Side-chain changes at a nanobody interface with the methyltransferase RlmB

The site on RlmB, a 23S rRNA methyltransferase from the Cyanobacteriota/Melainabacteria group, mixes hydrophobic side chains with lysines and glutamates across helices and loops. A binder must cover the nonpolar surface without stranding the charges beside it. All structures here are computed, and every outcome reflects a prediction rather than a measured affinity.

Target sequence: MFRYRDLSELLELLKAKSEPPFFLLLDGIEDPHNLGAILRTAEAAGVHGVVIRKARQVPVTETVIKVSTGAANFVPIARVPNIAEAIRSLKKEMIKIVGVEIDGKRLYNEADYREAVALVIGSEGKGLSRLVKEQCDEVVRLPMKGKISSLNASVAAGIVLYEVLRQRGQGSP

Starting nanobody: QVQLQESGGGLVQAGGSLRLSCAVSGITANYYLAYWYRQAPGKQRELVAIIKWAGSTEYADSAKGRFTISRDNTKNTVYLQMDNLKPEDTAVYYCNAKLLSSEYWGQGTQVTVSS

Predicted starting complex, target first:
Amino acid sequence: MFRYRDLSELLELLKAKSEPPFFLLLDGIEDPHNLGAILRTAEAAGVHGVVIRKARQVPVTETVIKVSTGAANFVPIARVPNIAEAIRSLKKEMIKIVGVEIDGKRLYNEADYREAVALVIGSEGKGLSRLVKEQCDEVVRLPMKGKISSLNASVAAGIVLYEVLRQRGQGSP
Amino acid sequence: QVQLQESGGGLVQAGGSLRLSCAVSGITANYYLAYWYRQAPGKQRELVAIIKWAGSTEYADSAKGRFTISRDNTKNTVYLQMDNLKPEDTAVYYCNAKLLSSEYWGQGTQVTVSS
Repeated sequence: MFRYRDLSELLELLKAKSEPPFFLLLDGIEDPHNLGAILRTAEAAGVHGVVIRKARQVPVTETVIKVSTGAANFVPIARVPNIAEAIRSLKKEMIKIVGVEIDGKRLYNEADYREAVALVIGSEGKGLSRLVKEQCDEVVRLPMKGKISSLNASVAAGIVLYEVLRQRGQGSP
Repeated sequence: QVQLQESGGGLVQAGGSLRLSCAVSGITANYYLAYWYRQAPGKQRELVAIIKWAGSTEYADSAKGRFTISRDNTKNTVYLQMDNLKPEDTAVYYCNAKLLSSEYWGQGTQVTVSS
């Protein structure tokens, strides 16, 4: 039975883990297919909690749960009115905030994800909102060699999520 | 119940070394931020060093190059290696652990550096 948590519940659940915090924040994912795929991938990568925006964000519906192959029932999910405020709360806990955006100054695999980290993925068409981007400790990009200027949001999330998993399994970037 | 117990303080001549230990119980090893603070007589408590979940470290300017924070996960113990000690390092040293919104303190151990 799916239910939303609040952010403080996500933080409390981490007390039972033996790993550095690993969060995913979604700033305006509107397509239920993308949200479901992101949740499936987040569960597989060992994400400790997912934070979604309340407004202009698709909620976790039965369709999203089905697309996620049930992963939405295993990954704790918080819904917050303001992603920027959630970021400020996580920073107080010494959690590094890494945004993913086409104009990021660093390649995604050059950032260090071994300590506590929260990844922020923006909307399919607009990316990160300005305030959210300003709150990030750093912004990374995926390298693009082709003519297409952006990736599907769930694909971009998956690449960065698995880079976190790769680094934590090897102990270095 | 979370408990932090410092040890290793004492009297040392300037230029000498001490190793402080903080034995931690009630929290899973490597799943908390660990801090060393110190408080000299008549002064406010000040941060000395931090060790994070995966072992990265940060130091106050006064400690850089002389002090090293480390953690032994097998023993669930946090250390502060203090080298080239100076009289101004004289203080009560406190171990502090943060598990997200929760914070725990030890009772402190006295370090006295004679000139």

Numbering is sequential along each chain and follows no antibody scheme. Mutated residues always belong to the nanobody, and the partners they contact belong to the target. The starting design is the first lead.

The first step changes leucine 99 to phenylalanine and leucine 100 to methionine, both in CDR3. Leu99 rests against Lys15, and Leu100 against Leu11, Leu14 and Glu93. Relative to the current lead, the pair is likely detrimental to binding. No reliable pose emerges, so contacts cannot explain the loss.

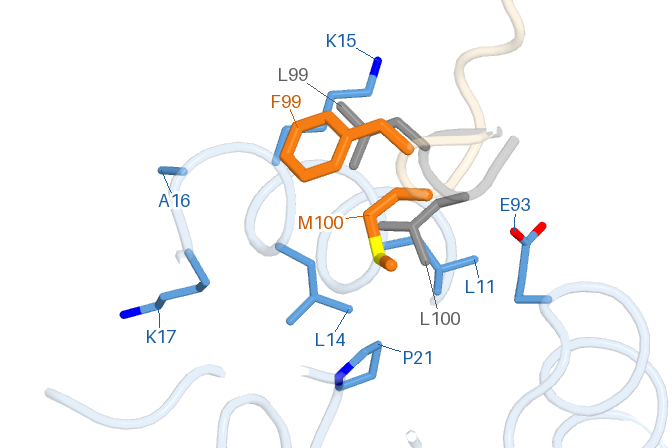
Leucine 99 to phenylalanine and leucine 100 to methionine near target Leu11, Leu14 and Lys15, with old side chains gray, new ones orange and target residues blue. These views use one predicted model apiece and draw its polar contacts as dashes; the text counts only contacts that most of the models share.

Next come alanine 29 to glutamine in CDR1 and serine 101 to glutamine in CDR3. Ala29 has no steady partner, while the backbone of Ser101 hydrogen-bonds to Glu93. The predicted outcome is a gain, and this variant becomes the lead. Gln29 lies against Lys15 and bonds to its backbone; Gln101 bonds to Ser8 and touches Leu11. Longer polar side chains plausibly bring the helix within reach, though neither can be credited alone.

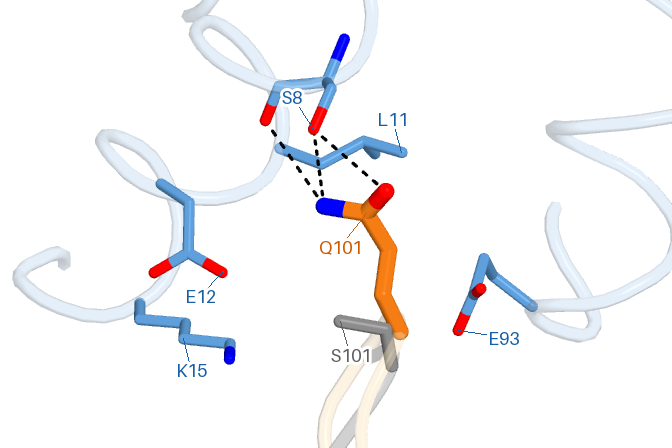
Serine 101 to glutamine beside target Ser8, Leu11 and Glu93.

The third step combines leucine 33 to phenylalanine, lysine 52 to alanine, serine 56 to alanine and leucine 99 to valine. Leu33 touches Glu93 and Met94, Lys52 touches Met94, Ser56 hydrogen-bonds to Glu115, and Leu99 meets Lys15. On balance, the prediction is a large loss for binding. The complex cannot be modelled with confidence; removing the serine hydroxyl is one possible cause.

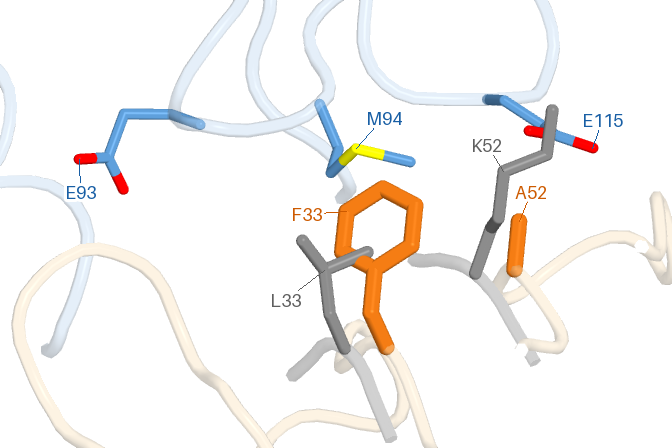
Leucine 33 to phenylalanine and lysine 52 to alanine near target Glu93, Met94 and Glu115.

Leucine 33 to isoleucine is then tried with alanine 54 to valine, leucine 100 to phenylalanine and glutamine 101 to serine. The old residues contact, respectively, Glu93 and Met94, Glu115, the patch around Leu14, and Ser8 and Leu11. The set is likely detrimental to binding. Val54 reaches Pro20 and Phe100 reaches Pro21, but Ile33 loses Glu93 and Ser101 trades its predecessor's partners for Glu12 and Lys15. The nanobody's Trp53 also loses its backbone bond to Glu115, and these losses may outweigh the added packing.

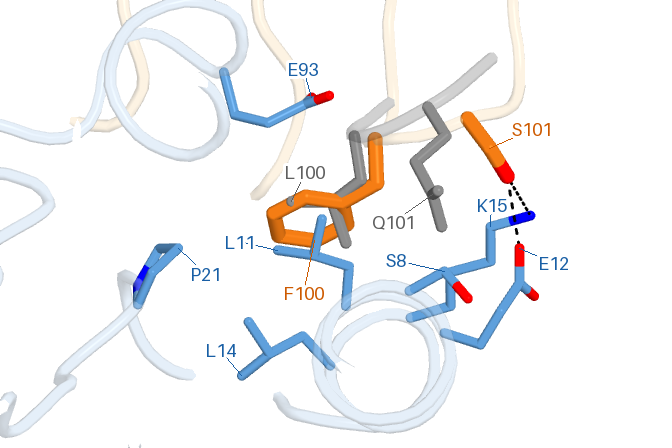
Leucine 100 to phenylalanine and glutamine 101 to serine among target Ser8, Leu11, Glu12, Lys15 and Pro21.

The fifth step changes only leucine 100 to isoleucine, at a position touching Leu11, Leu14, Lys15 and Glu93. Against the current lead, the computed result is a gain, and the mutation is kept. Ile100 holds the helix contacts but leaves Glu93. The pose shifts, with Gln101 gaining a hydrogen bond to Lys15 and Gln29 losing one. Branching closer to the backbone may seat this side chain better against the helix.

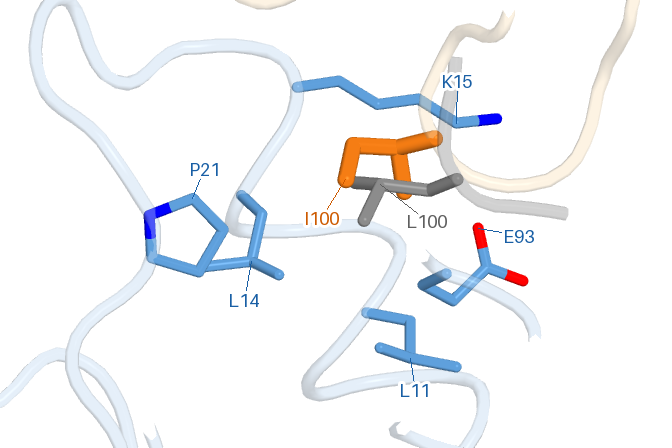
Leucine 100 to isoleucine beside target Leu11, Leu14, Lys15 and Glu93.

Leucine 33 to isoleucine returns with glutamine 101 to alanine. Leu33 now touches Met94, while Gln101 contacts Leu11 and hydrogen-bonds to Lys15 and Glu93. Taken together, these are a predicted loss for binding. Ile33 keeps Met94, but Ala101 retains only the backbone bond to Glu93, suggesting that the glutamine side chain is missed.

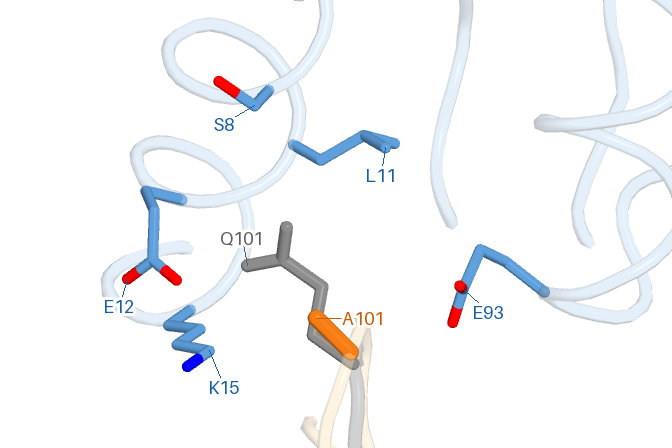
Glutamine 101 to alanine near target Leu11, Lys15 and Glu93.

The seventh step is leucine 33 to proline, in CDR1 against Met94. It is likely beneficial for binding and enters the lead. Pro33 keeps that contact, the nanobody's Tyr35 joins it, and Asn30 forms a backbone-to-backbone hydrogen bond with Lys15, although Gln101 lets go of that lysine. Proline restricts backbone rotation and may hold CDR1 in a suitable shape.

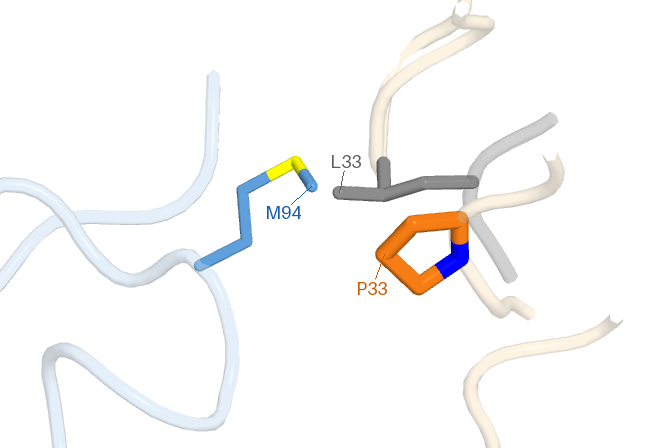
Leucine 33 to proline beside target Met94.

In CDR2, isoleucine 50 to histidine accompanies serine 56 to glycine. Ile50 lies against Met94, and Ser56 bonds to Glu115 through both backbone and hydroxyl. Compared with the current lead, the predicted outcome is a large loss. No dependable pose is found. A more polar neighbor for the methionine and a missing donor for the glutamate could each contribute.

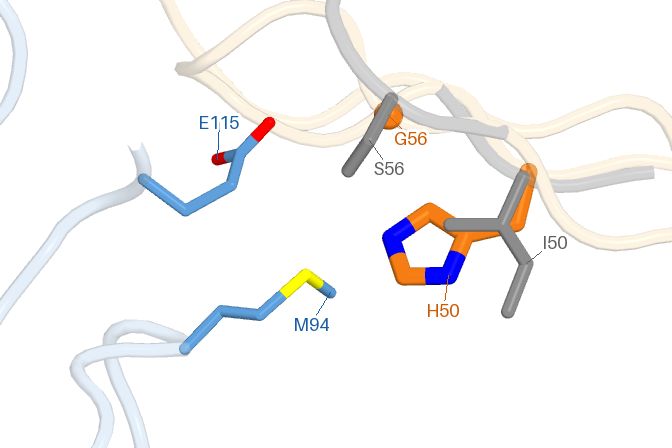
Isoleucine 50 to histidine and serine 56 to glycine, overlaid on the earlier design's pose, with target Met94 and Glu115.

The ninth step makes asparagine 30 to serine, alanine 54 to valine, serine 56 to arginine and glutamine 101 to serine. Asn30 bonds to the backbone from Lys15 to Lys17, Ala54 touches Pro20 and Glu115, Ser56 bonds to Glu115, and Gln101 spans Ser8, Leu11, Glu12 and Glu93. Overall, this is modelled as a heavy loss for binding. Arg56 gains a salt bridge with Asp112 but forfeits the hydrogen bonds to Glu115. Ser30 only grazes Ser18, and Ser101 loses Ser8 and Leu11. The salt bridge apparently cannot compensate.

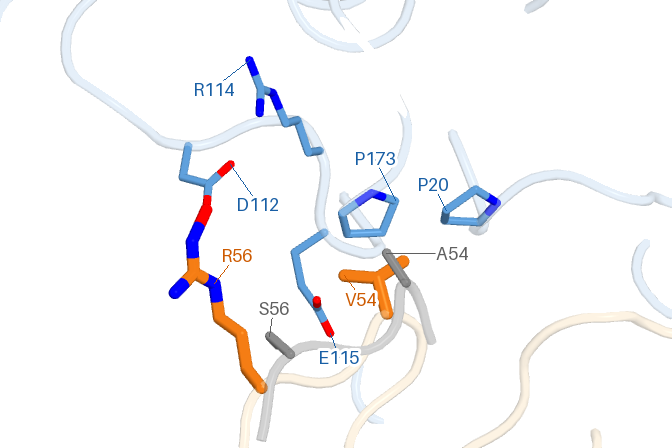
Alanine 54 to valine and serine 56 to arginine near target Pro20, Asp112 and Glu115.

Leucine 99 to lysine follows, replacing a residue that only brushes Glu93. This mutation is likely highly detrimental to binding. Lys99 sits close to the target's Lys15, and the nanobody's Asn30 loses its bonds to the backbone of Lys15 and Ala16. Repulsion between the positive charges probably disturbs this edge of the interface.

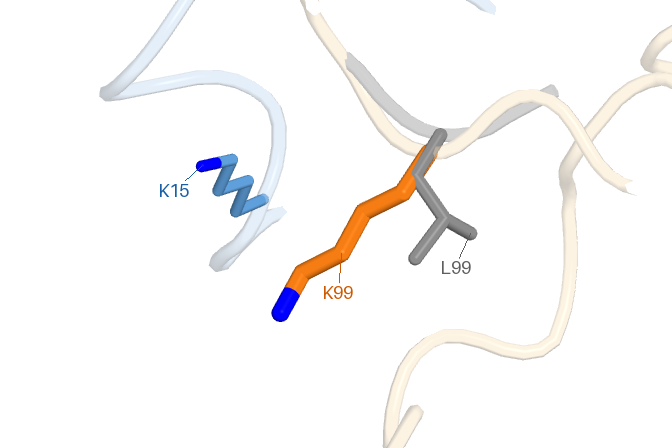
Leucine 99 to lysine beside target Lys15.

The eleventh step combines threonine 28 to serine, tyrosine 31 to tryptophan, tyrosine 35 to methionine and lysine 98 to arginine. Thr28 grazes Lys15, Tyr31 covers Ser18 through Pro20, Tyr35 touches Met94, and Lys98 bonds to the backbone of Lys92. The computed outcome is a gain, and all four are carried forward. Trp31 covers the same loop without tyrosine's hydrogen bond to Ser18, Met35 keeps Met94, and Ser28 and Arg98 make only marginal contact. The broader ring may suit the loop, but the contacts do not clearly explain the gain.

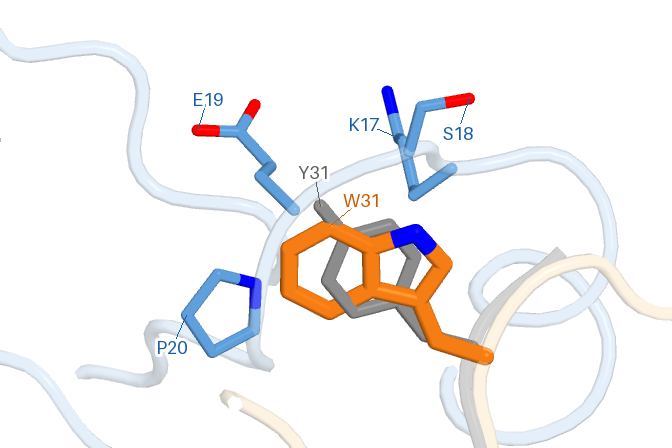
Tyrosine 31 to tryptophan against target Ser18, Glu19 and Pro20.

Next are tryptophan 31 to leucine, proline 33 to leucine, lysine 52 to asparagine and glutamine 101 to threonine. The old residues engage, in order, the Ser18 loop, Met94, Glu115, and the Ser8 helix with Glu93. On balance, the prediction is a severe loss for binding. The placement of the nanobody becomes uncertain, and no single cause can be identified.

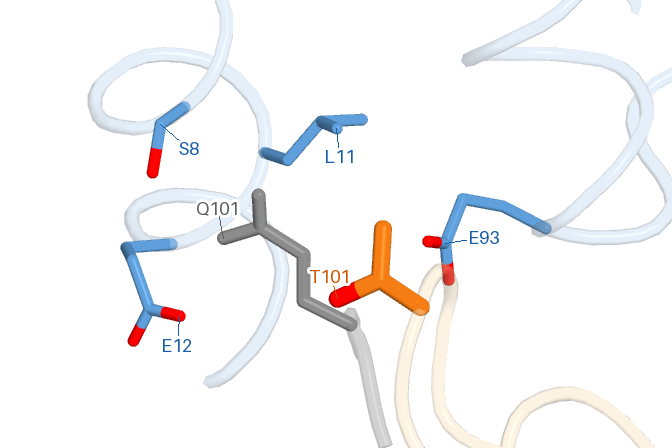
Glutamine 101 to threonine, overlaid on the earlier design's pose, with target Ser8, Leu11, Glu12 and Glu93.

The thirteenth step introduces glutamine 29 to proline, proline 33 to alanine, leucine 99 to valine and isoleucine 100 to valine. Gln29 touches Lys15, Pro33 touches Met94, Leu99 skims Glu93, and Ile100 contacts Leu11, Glu12, Leu14 and Lys15. Relative to the current lead, the set is likely very detrimental to binding. It yields no trustworthy pose. Moving the proline may reshape CDR1, while the valines offer less nonpolar surface.

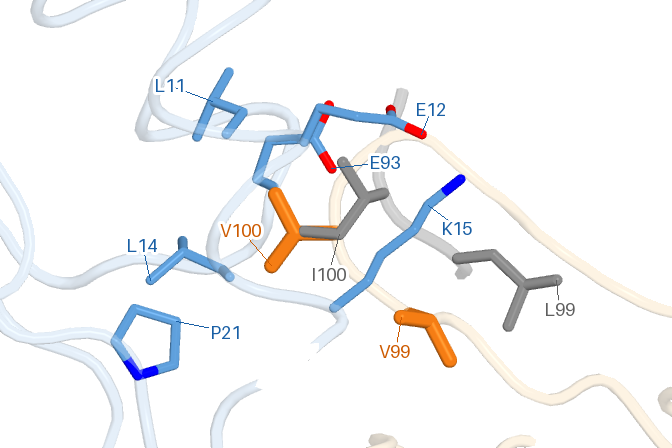
Leucine 99 to valine and isoleucine 100 to valine near target Leu11, Leu14, Lys15 and Glu93.

Glutamine 29 to serine is then joined by tryptophan 31 to tyrosine, proline 33 to leucine and glutamine 101 to glycine. The outgoing residues contact Lys15, the Ser18 loop, Met94, and the Ser8 helix with Glu93, respectively. The predicted outcome is a large loss. Ser29 leaves Lys15, Tyr31 holds only Ser18, and Gly101 keeps only its backbone bond to Glu93. Leu33 still meets Met94, but Met35 does not. Thinner coverage of both helix and loop is a plausible explanation.

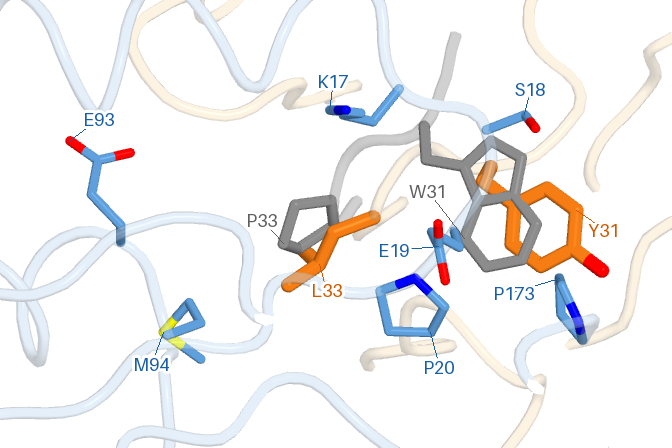
Tryptophan 31 to tyrosine and proline 33 to leucine near target Ser18, Glu19, Pro20 and Met94.

The fifteenth step makes serine 28 to threonine, methionine 35 to leucine, arginine 98 to phenylalanine and isoleucine 100 to valine. Ser28 grazes Lys15, Met35 and more faintly Arg98 touch Met94, and Ile100 lies along the helix. Taken together, these are a modelled loss for binding. Leu35 and Phe98 both contact Met94, but Val100 loses Glu12 and Leu14, suggesting that valine is too short here.

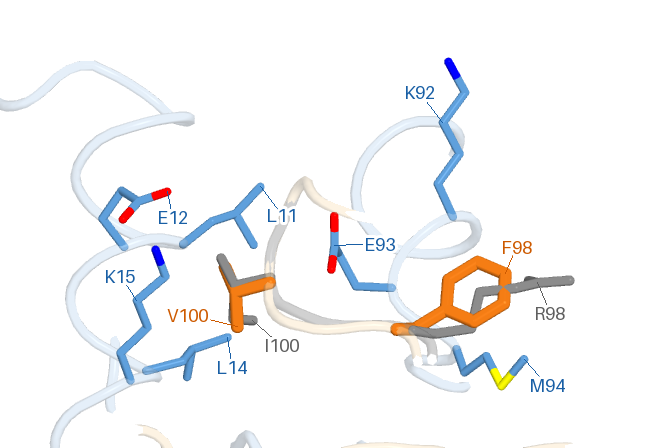
Isoleucine 100 to valine and arginine 98 to phenylalanine near target Leu11, Glu12, Leu14 and Met94.

The best design is the lead from step eleven, predicted to bind far better than the start, with a confidently modelled interface. It carries Ser28, Gln29, Trp31, Pro33, Met35, Arg98, Ile100 and Gln101.

Final sequence: QVQLQESGGGLVQAGGSLRLSCAVSGISQNWYPAMWYRQAPGKQRELVAIIKWAGSTEYADSAKGRFTISRDNTKNTVYLQMDNLKPEDTAVYYCNARLIQSEYWGQGTQVTVSS

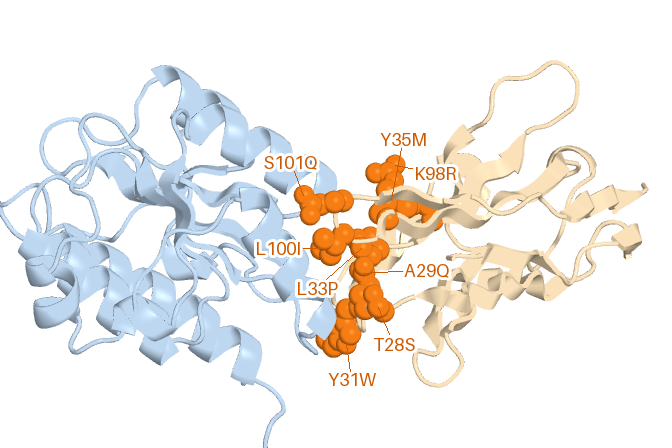
The final complex, with the target pale blue, the nanobody pale orange and side chains that differ from the start as orange spheres.

For the target helix from Ser8 to Lys15, the predictions favor isoleucine at nanobody position 100 and a long, neutral hydrogen-bonding side chain such as glutamine at 101. Gln29 covers Lys15, Asn30 bonds to the adjoining target backbone, and a large aromatic at 31 covers Ser18 through Pro20. Around the target's Met94, they favor proline at 33 with nonpolar support from Met35. In CDR2, the unvaried Trp53 contacts Pro21, Met94 and Ala116, while the backbone of nanobody residues 53 to 56 and the Ser56 hydroxyl hold Glu115.

The predictions disfavor lysine at 99, beside the target's Lys15. Replacing Ser56 or shortening residues 100 and 101 also accompanies losses, though always alongside other mutations. Only the preferences for Ile100 and Pro33, and against Lys99, rest on single changes.